# Tuning a minibinder against a SprT-like protein

The target, a SprT-like domain-containing protein from *Capnocytophaga canimorsus*: MKDTFFIRLLNDVLKRDKLEKHLKKVIAYTFEQMEKYEVDYTLFFTKSRRYKGCCFGATKKIALVLTYGRSNFYYNLADVKNTILHEIAHAVVGVRYGHRKEWQDKAREMGVTWTKKYRR

The starting design, a 71-residue minibinder: MPRLYLAFRFERDGRDRYIVLRVDESGIHERETSDPSGFDPDDVVTIDEADRERYRELFRRIAELFLEVVQ

Co-folded model of the target and the binder:
Amino acid sequence: MKDTFFIRLLNDVLKRDKLEKHLKKVIAYTFEQMEKYEVDYTLFFTKSRRYKGCCFGATKKIALVLTYGRSNFYYNLADVKNTILHEIAHAVVGVRYGHRKEWQDKAREMGVTWTKKYRR
Amino acid sequence: MPRLYLAFRFERDGRDRYIVLRVDESGIHERETSDPSGFDPDDVVTIDEADRERYRELFRRIAELFLEVVQ
């Protein structure tokens, strides 16, 4: 029941042409970038209050959150693209590095931005 | 080859069950399992069993959108 509200809202919104087009753009960008960086990962859509995306190195999955916390749907395409590149950077350098220097260097090269201060 | 994975969790008889859709160029492949392999159970949408078919249809719609993009 506790997740039913978010899924009901998403279902109603997915019937709207604008959000279907947005989701298609997200999917297209994700696999375009996966191909560019030679990352053969599986896309996984999920929910979370903790993160916008996540990279699972062991199963080679990138999770992308369709709804984030108590915010409205994730409509900002630029923000979603930044999240996708953030996770692809984890896949490229290896998830064992977390957000340390190895990830930071690659993410910066790829044009990823972040405001959280990470340990070097 | 582009791949999409979708899963949701529900409880039956005190045990966790999952509907999993694996989507690739060959189509949409659905199964029901008790094994959360490949997921953190806390990151999977949890629903009431009574809503299982509704969410299955929702996830199949998302899978169709994926195929429209990658095929």

The site combines a strand edge with neighbouring helices. The binder's first strand pairs with the target strand around Leu43, while its helix lies across the target's Ile7, Leu14, Ile27 and Phe31, near the target's charged Glu20 and Lys24. A binder loop extends the interface.

Structures and outcomes here are all computed, so each verdict reflects a prediction and not an assay. Each round mutates the incumbent, the best design so far. Residues belong to the binder unless marked as the target's.

## Round 1

What do p.Leu4Tyr, p.Arg54Asp and p.Arg61Lys do? The variant is predicted to bind far worse, and has no reliable pose. In the incumbent, strand residue Leu4 rests against target Leu43 and Phe45, where tyrosine may be too bulky. Any benefit from removing helix residue Arg54's positive charge beside target Arg8 fails to rescue the combination.

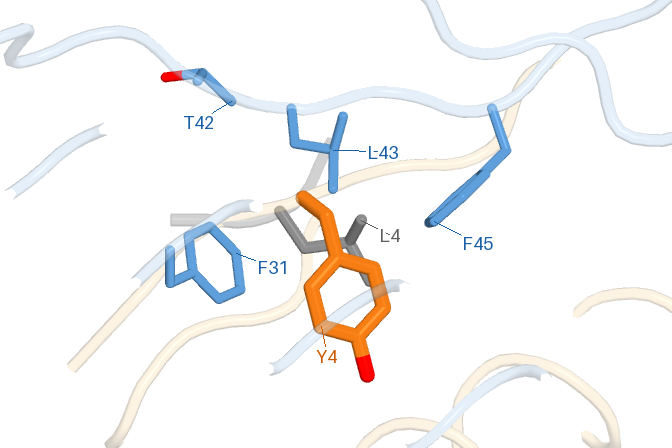
The p.Leu4Tyr site with target Leu43 and Phe45, showing the old side chain in gray, the new in orange and target residues in blue. Each close-up shows one of several predicted models, with close polar atoms joined by dashes; the discussion ignores those that don't recur across predictions.

## Round 2

How do p.Arg3Asn, p.Thr46His and p.Leu58Ser fare? Predicted binding is much worse. Asn3 keeps the strand pairing but loses arginine's salt bridge to target Asp40. On the helix, Ser58 touches target Leu10 in place of target Asn11 and Leu14. Both changes could matter, whereas His46 preserves the loop's backbone hydrogen bond.

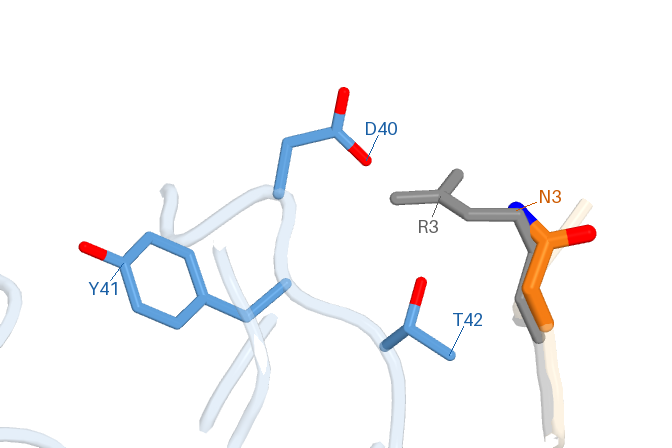
The p.Arg3Asn site with target Asp40, Tyr41 and Thr42.

## Round 3

What happens when the helix takes p.Arg54Gln, p.Leu58Arg and p.Ile62Tyr? This design is predicted to bind far worse and cannot be placed with confidence. Leu58 and Ile62 originally share target Leu14, so adding charge and bulk may disrupt a hydrophobic cluster.

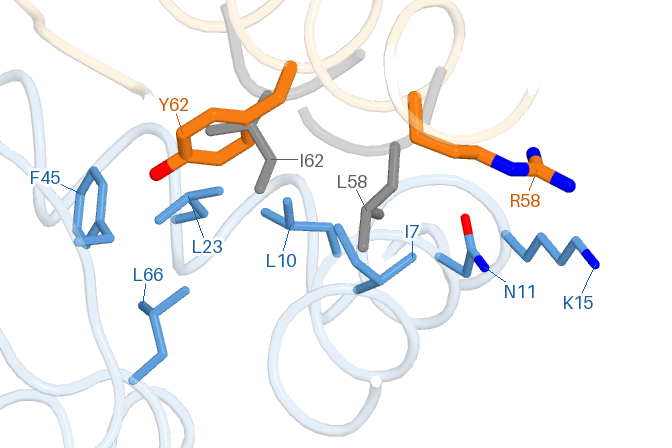
The p.Ile62Tyr and p.Leu58Arg sites with target Leu10, Asn11 and Phe45.

## Round 4

And p.Pro2Val, p.Arg3Phe and p.Leu65Phe? Binding is expected to be far worse. Phe3 trades arginine's polar bonds to target Asp40 and Thr42 for contact with target Phe31, previously Pro2's partner. Helix position 65 moves from target Glu20 to target Lys24. The pose shifts and loop contacts disappear, suggesting that the damage spreads.

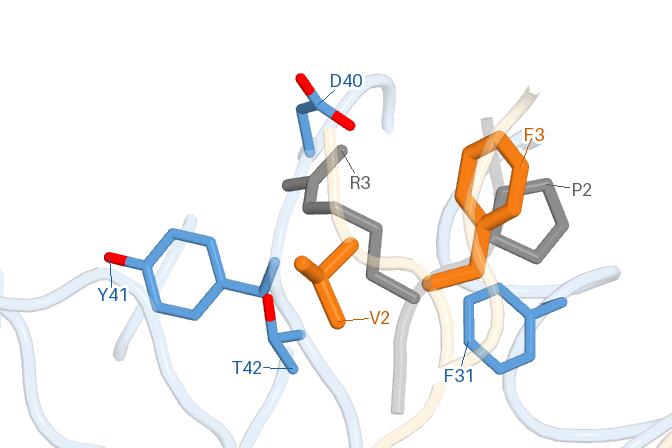
The p.Arg3Phe and p.Pro2Val sites with target Phe31, Asp40 and Thr42.

## Round 5

What comes of p.Arg3Asn, p.Leu65Met and p.Phe66Tyr? Together they give much worse predicted binding. Met65 reaches more of the target helix than leucine does, but Asn3 gives up target Asp40 and Tyr66 loses target Phe31. Extra packing in one place apparently cannot offset the losses.

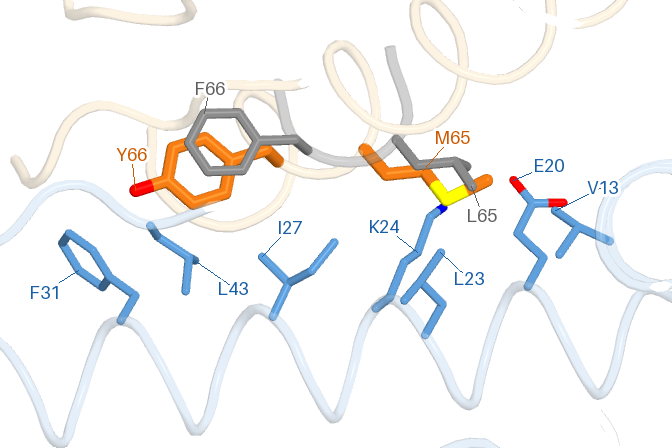
The p.Leu65Met and p.Phe66Tyr sites with target Leu23, Ile27 and Phe31.

## Round 6

How does the helix respond to p.Arg54Trp, p.Tyr55Gln and p.Glu68Trp? The variant is predicted to bind far worse. It removes Tyr55's ring from beside target Ile7, along with the acid that pairs with target Lys24. Without a dependable pose, the cause remains uncertain.

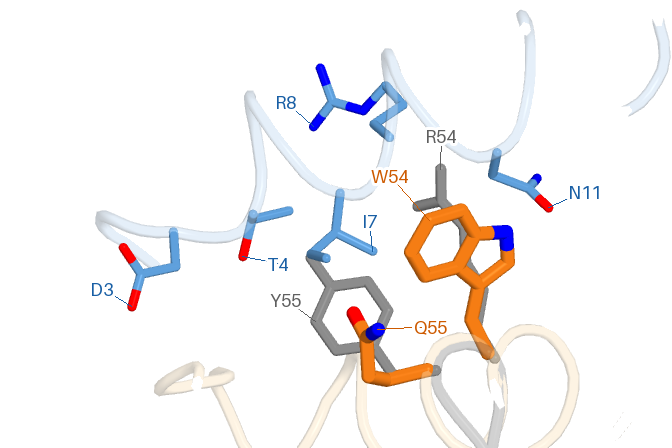
The p.Tyr55Gln and p.Arg54Trp sites, overlaid on the earlier design's pose, with target Thr4, Ile7 and Arg8.

## Round 7

What about p.Asp48Asn, p.Leu58Tyr and p.Leu65Ile? Modelled binding is far worse. Yet loop residue Asn48 gains target Met1, Tyr58 adds a hydrogen bond to target Asn11, and Ile65 adds target Leu23 and Lys24. Tyr55 does lose its hydrogen bond to target Thr4, but the contacts do not readily explain so large a drop.

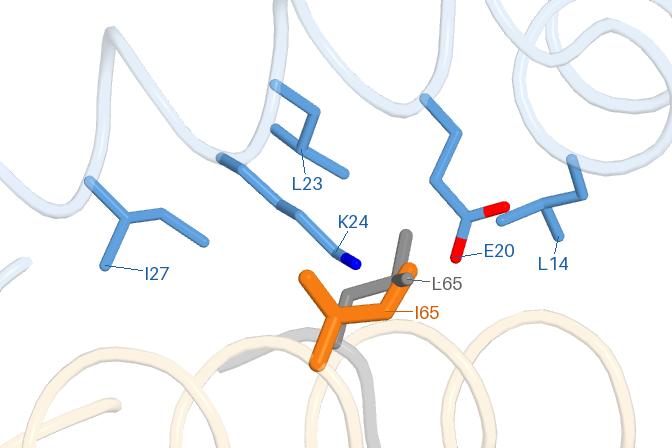
The p.Leu65Ile site with target Glu20, Leu23 and Lys24.

## Round 8

Where do p.Met1Glu, p.Leu58Asn and p.Glu68Met lead? They lead to far worse predicted binding, with no trustworthy pose. Plausible costs include an acid near target Asp40, a polar amide beside target Leu14, and the removal of the salt bridge to target Lys24.

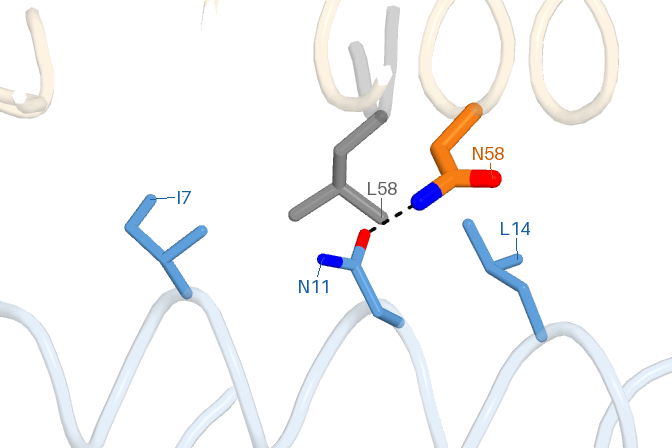
The p.Leu58Asn site with target Ile7, Asn11 and Leu14.

## Round 9

What follows from p.Tyr55Ile, p.Leu58Phe and p.Phe66Met? The design is predicted to bind much worse. All the new side chains find hydrophobic partners, with Ile55 and Phe58 both reaching target Leu10. However, the binder shifts and Arg3 loses target Asp40, so repacking the helix may compromise the strand.

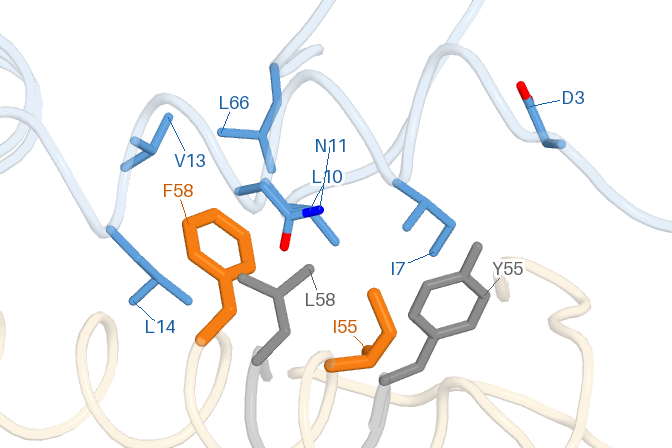
The p.Leu58Phe and p.Tyr55Ile sites with target Ile7, Leu10 and Leu14.

## Round 10

How do p.Pro2Arg, p.Tyr5Leu and p.Leu6Arg affect the design? Computed binding is far worse, and the pose is uncertain. Pro2 and strand residue Leu6 originally lean on target Phe31 and Phe45, respectively. Burying a charge at position 6 could be costly, though this round cannot isolate it.

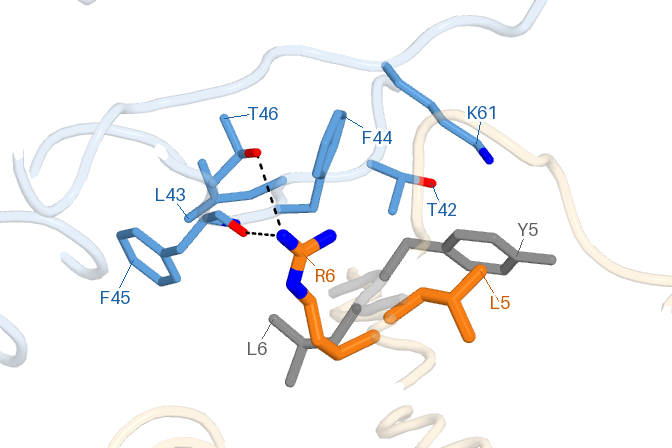
The p.Tyr5Leu and p.Leu6Arg sites with target Leu43, Phe45 and Lys61.

## Round 11

What if p.Leu4Tyr comes with p.Leu65Tyr and p.Phe66His? This variant is predicted to bind far worse, with no convincing placement. Tyrosine may again crowd the strand interface, while histidine offers target Ile27 and Phe31 a more polar partner than Phe66.

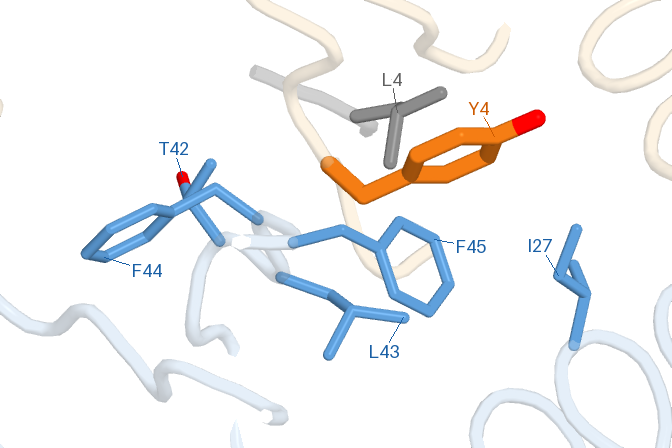
The p.Leu4Tyr site with target Ile27, Leu43 and Phe45.

## Round 12

How do p.Leu58Met, p.Phe59Tyr and p.Arg61His fare? The design is predicted to bind better, and all three helix mutations enter the new incumbent. Met58 keeps target Asn11 but loses target Leu14, Tyr59 has no consistent target contact, and His61 replaces the salt bridge to target Glu20 with a hydrogen bond. Flexible, unbranched methionine may fit more easily, but the contacts do not explain the gain.

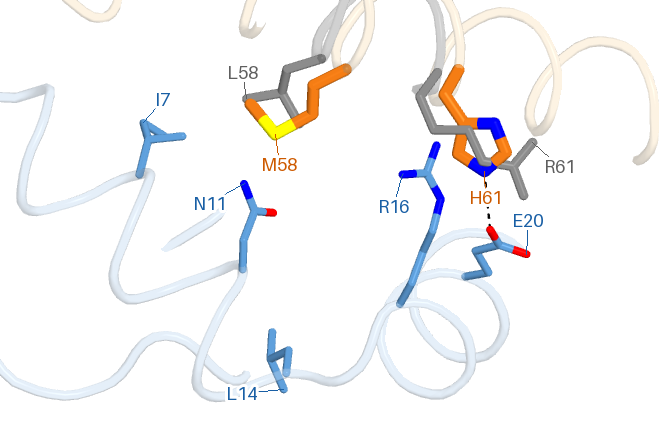
The p.Leu58Met and p.Arg61His sites with target Asn11, Leu14 and Glu20.

## Round 13

What do p.Leu4Trp, p.Asp48Pro and p.Glu68Asp do? Predicted binding becomes far worse, and no reliable pose emerges. Tryptophan may overfill Leu4's space against target Leu43 and Phe45. Proline also constrains the loop, and aspartate has less reach toward target Lys24.

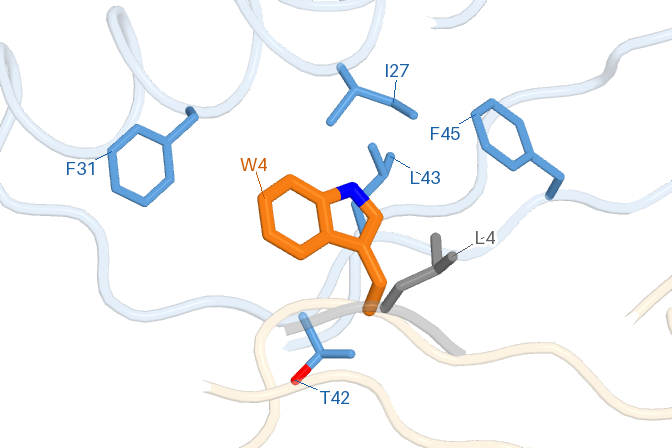
The p.Leu4Trp site with target Phe31, Leu43 and Phe45.

## Round 14

And p.Gly38Arg, p.Tyr55Arg and p.Val70Phe? The variant is expected to bind much worse, and its placement is unresolved. Gly38's backbone hydrogen bond to target Lys61 may depend on glycine's flexibility in the loop. Arg55 would also put a charge beside hydrophobic target Ile7.

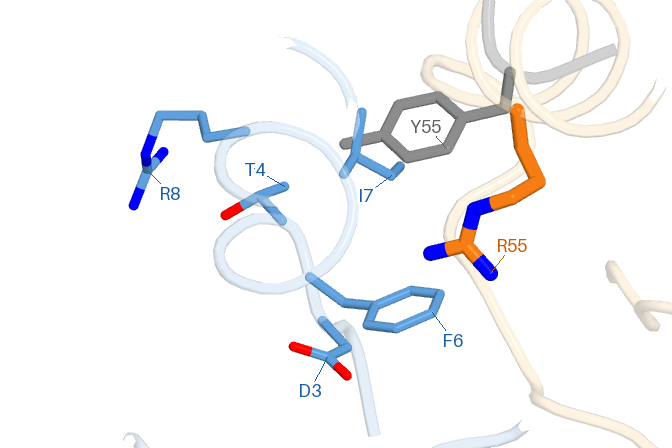
The p.Tyr55Arg site with target Thr4, Ile7 and Arg8.

## Round 15

What comes of p.Leu6Ile, p.Phe66Val and p.Glu68Ser? Modelled binding is far worse. Ile6 and Val66 keep the same partners, though valine offers less surface than phenylalanine. Ser68 only grazes target Lys24, and Arg3 loses target Asp40, so missing salt bridges may contribute.

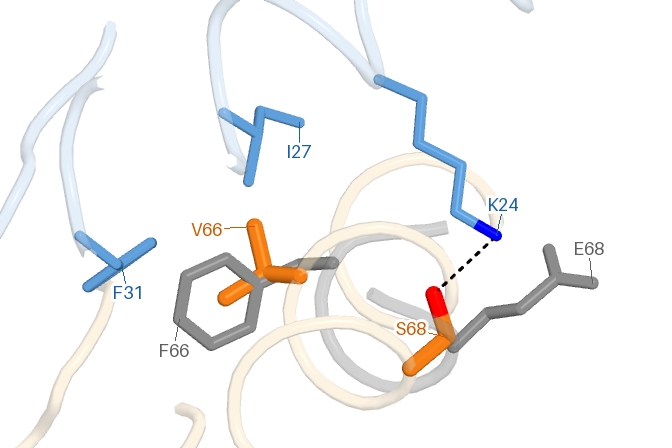
The p.Phe66Val and p.Glu68Ser sites with target Lys24, Ile27 and Phe31.

## Round 16

Where do p.Pro2Lys, p.Tyr55Ala and p.His61Arg lead? This variant is predicted to bind better and becomes the incumbent. Restored Arg61 regains its salt bridge to target Glu20 and also lies against target Leu14. Lys2 keeps target Phe31 and Ala55 keeps target Ile7, suggesting that position 55 needs no ring. No single mutation can claim the gain.

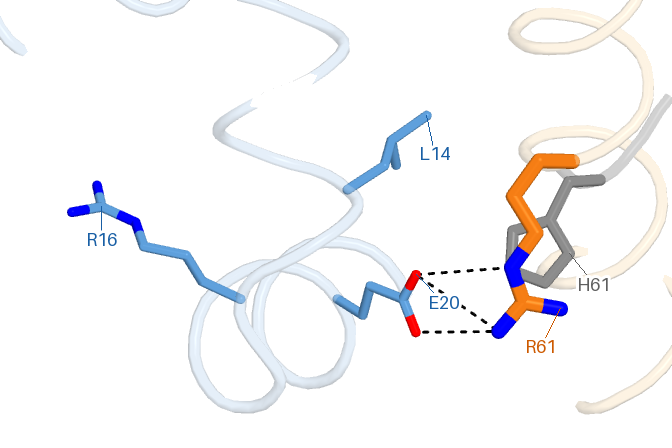
The p.His61Arg site with target Leu14, Arg16 and Glu20.

## Round 17

What about p.Lys2Ile, p.Asp43Thr and p.Val45Tyr? Binding is predicted to be far worse. In the loop, Tyr45 reaches beyond valine to target Leu66 and Thr67, but Thr43 loses the hydrogen bond to target Tyr51. Ile2 leaves target Phe31, the pose shifts and Arg3's salt bridge breaks. The new contacts may come at the expense of overall fit.

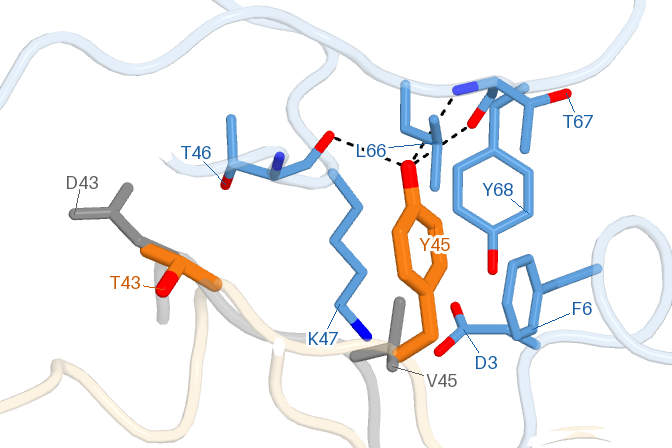
The p.Val45Tyr and p.Asp43Thr sites with target Thr46, Lys47, Leu66 and Thr67.

## Round 18

How do p.Met1Leu, p.Glu11Asp and p.Val44Lys affect the design? It is predicted to bind worse. Positions 1 and 11 hardly engage the target before or after. Loop residue Lys44 gives up valine's contact with target Phe44 and sits near target Arg50, making charge repulsion a plausible cost.

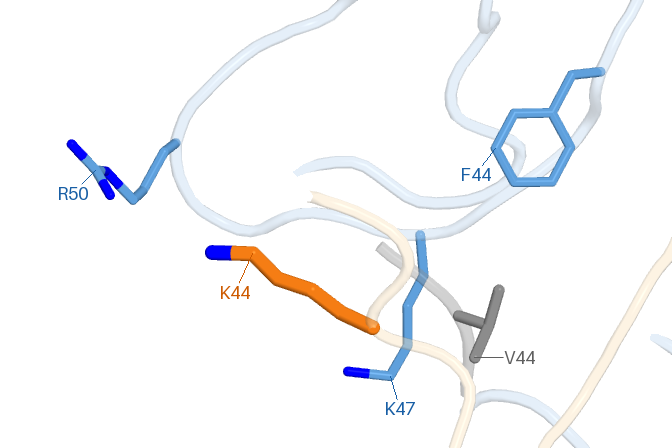
The p.Val44Lys site with target Phe44, Lys47 and Arg50.

## The resulting design

The best design comes from round 16 and is predicted to bind far better than the start, with a confidently modelled interface. It carries p.Pro2Lys, p.Tyr55Ala, p.Leu58Met and p.Phe59Tyr, while position 61 is back to arginine.

Its sequence: MKRLYLAFRFERDGRDRYIVLRVDESGIHERETSDPSGFDPDDVVTIDEADRERAREMYRRIAELFLEVVQ

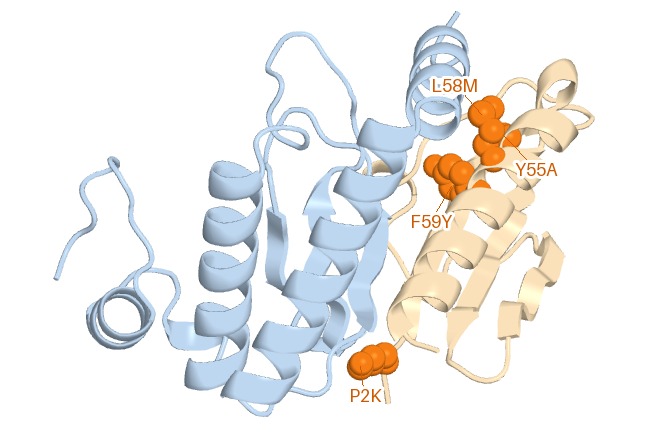
The final complex, with the target in pale blue, the binder in pale orange and side chains that differ from the start as orange spheres.

## What this target wants

Because mutations always come in groups here, preferences at individual positions are inferences.

Along the strand, the predictions favor backbone pairing through Arg3 and Tyr5, with arginine reaching target Asp40 and leucines at 4 and 6 against target Phe45. In the loop, they favor Gly38, Asp43 bonded to target Tyr51, and compact valines at 44 and 45.

On the helix, they favor a nonpolar face: small Ala55 and flexible Met58 at target Ile7, Ile62 at target Leu14, and Leu65, Phe66 and Val69 along the target helix bearing Leu23, Ile27 and Phe31. Arg61 and Glu68 complement target Glu20 and Lys24, although histidine at 61 also appears in an improved design.

The predictions argue against large aromatics at 4, polar or aromatic residues at 58, positive charge at 44, and giving up the salt bridges at 3 and 68. Added contacts count for little in these models when the binder shifts and loses its hold on the target strand.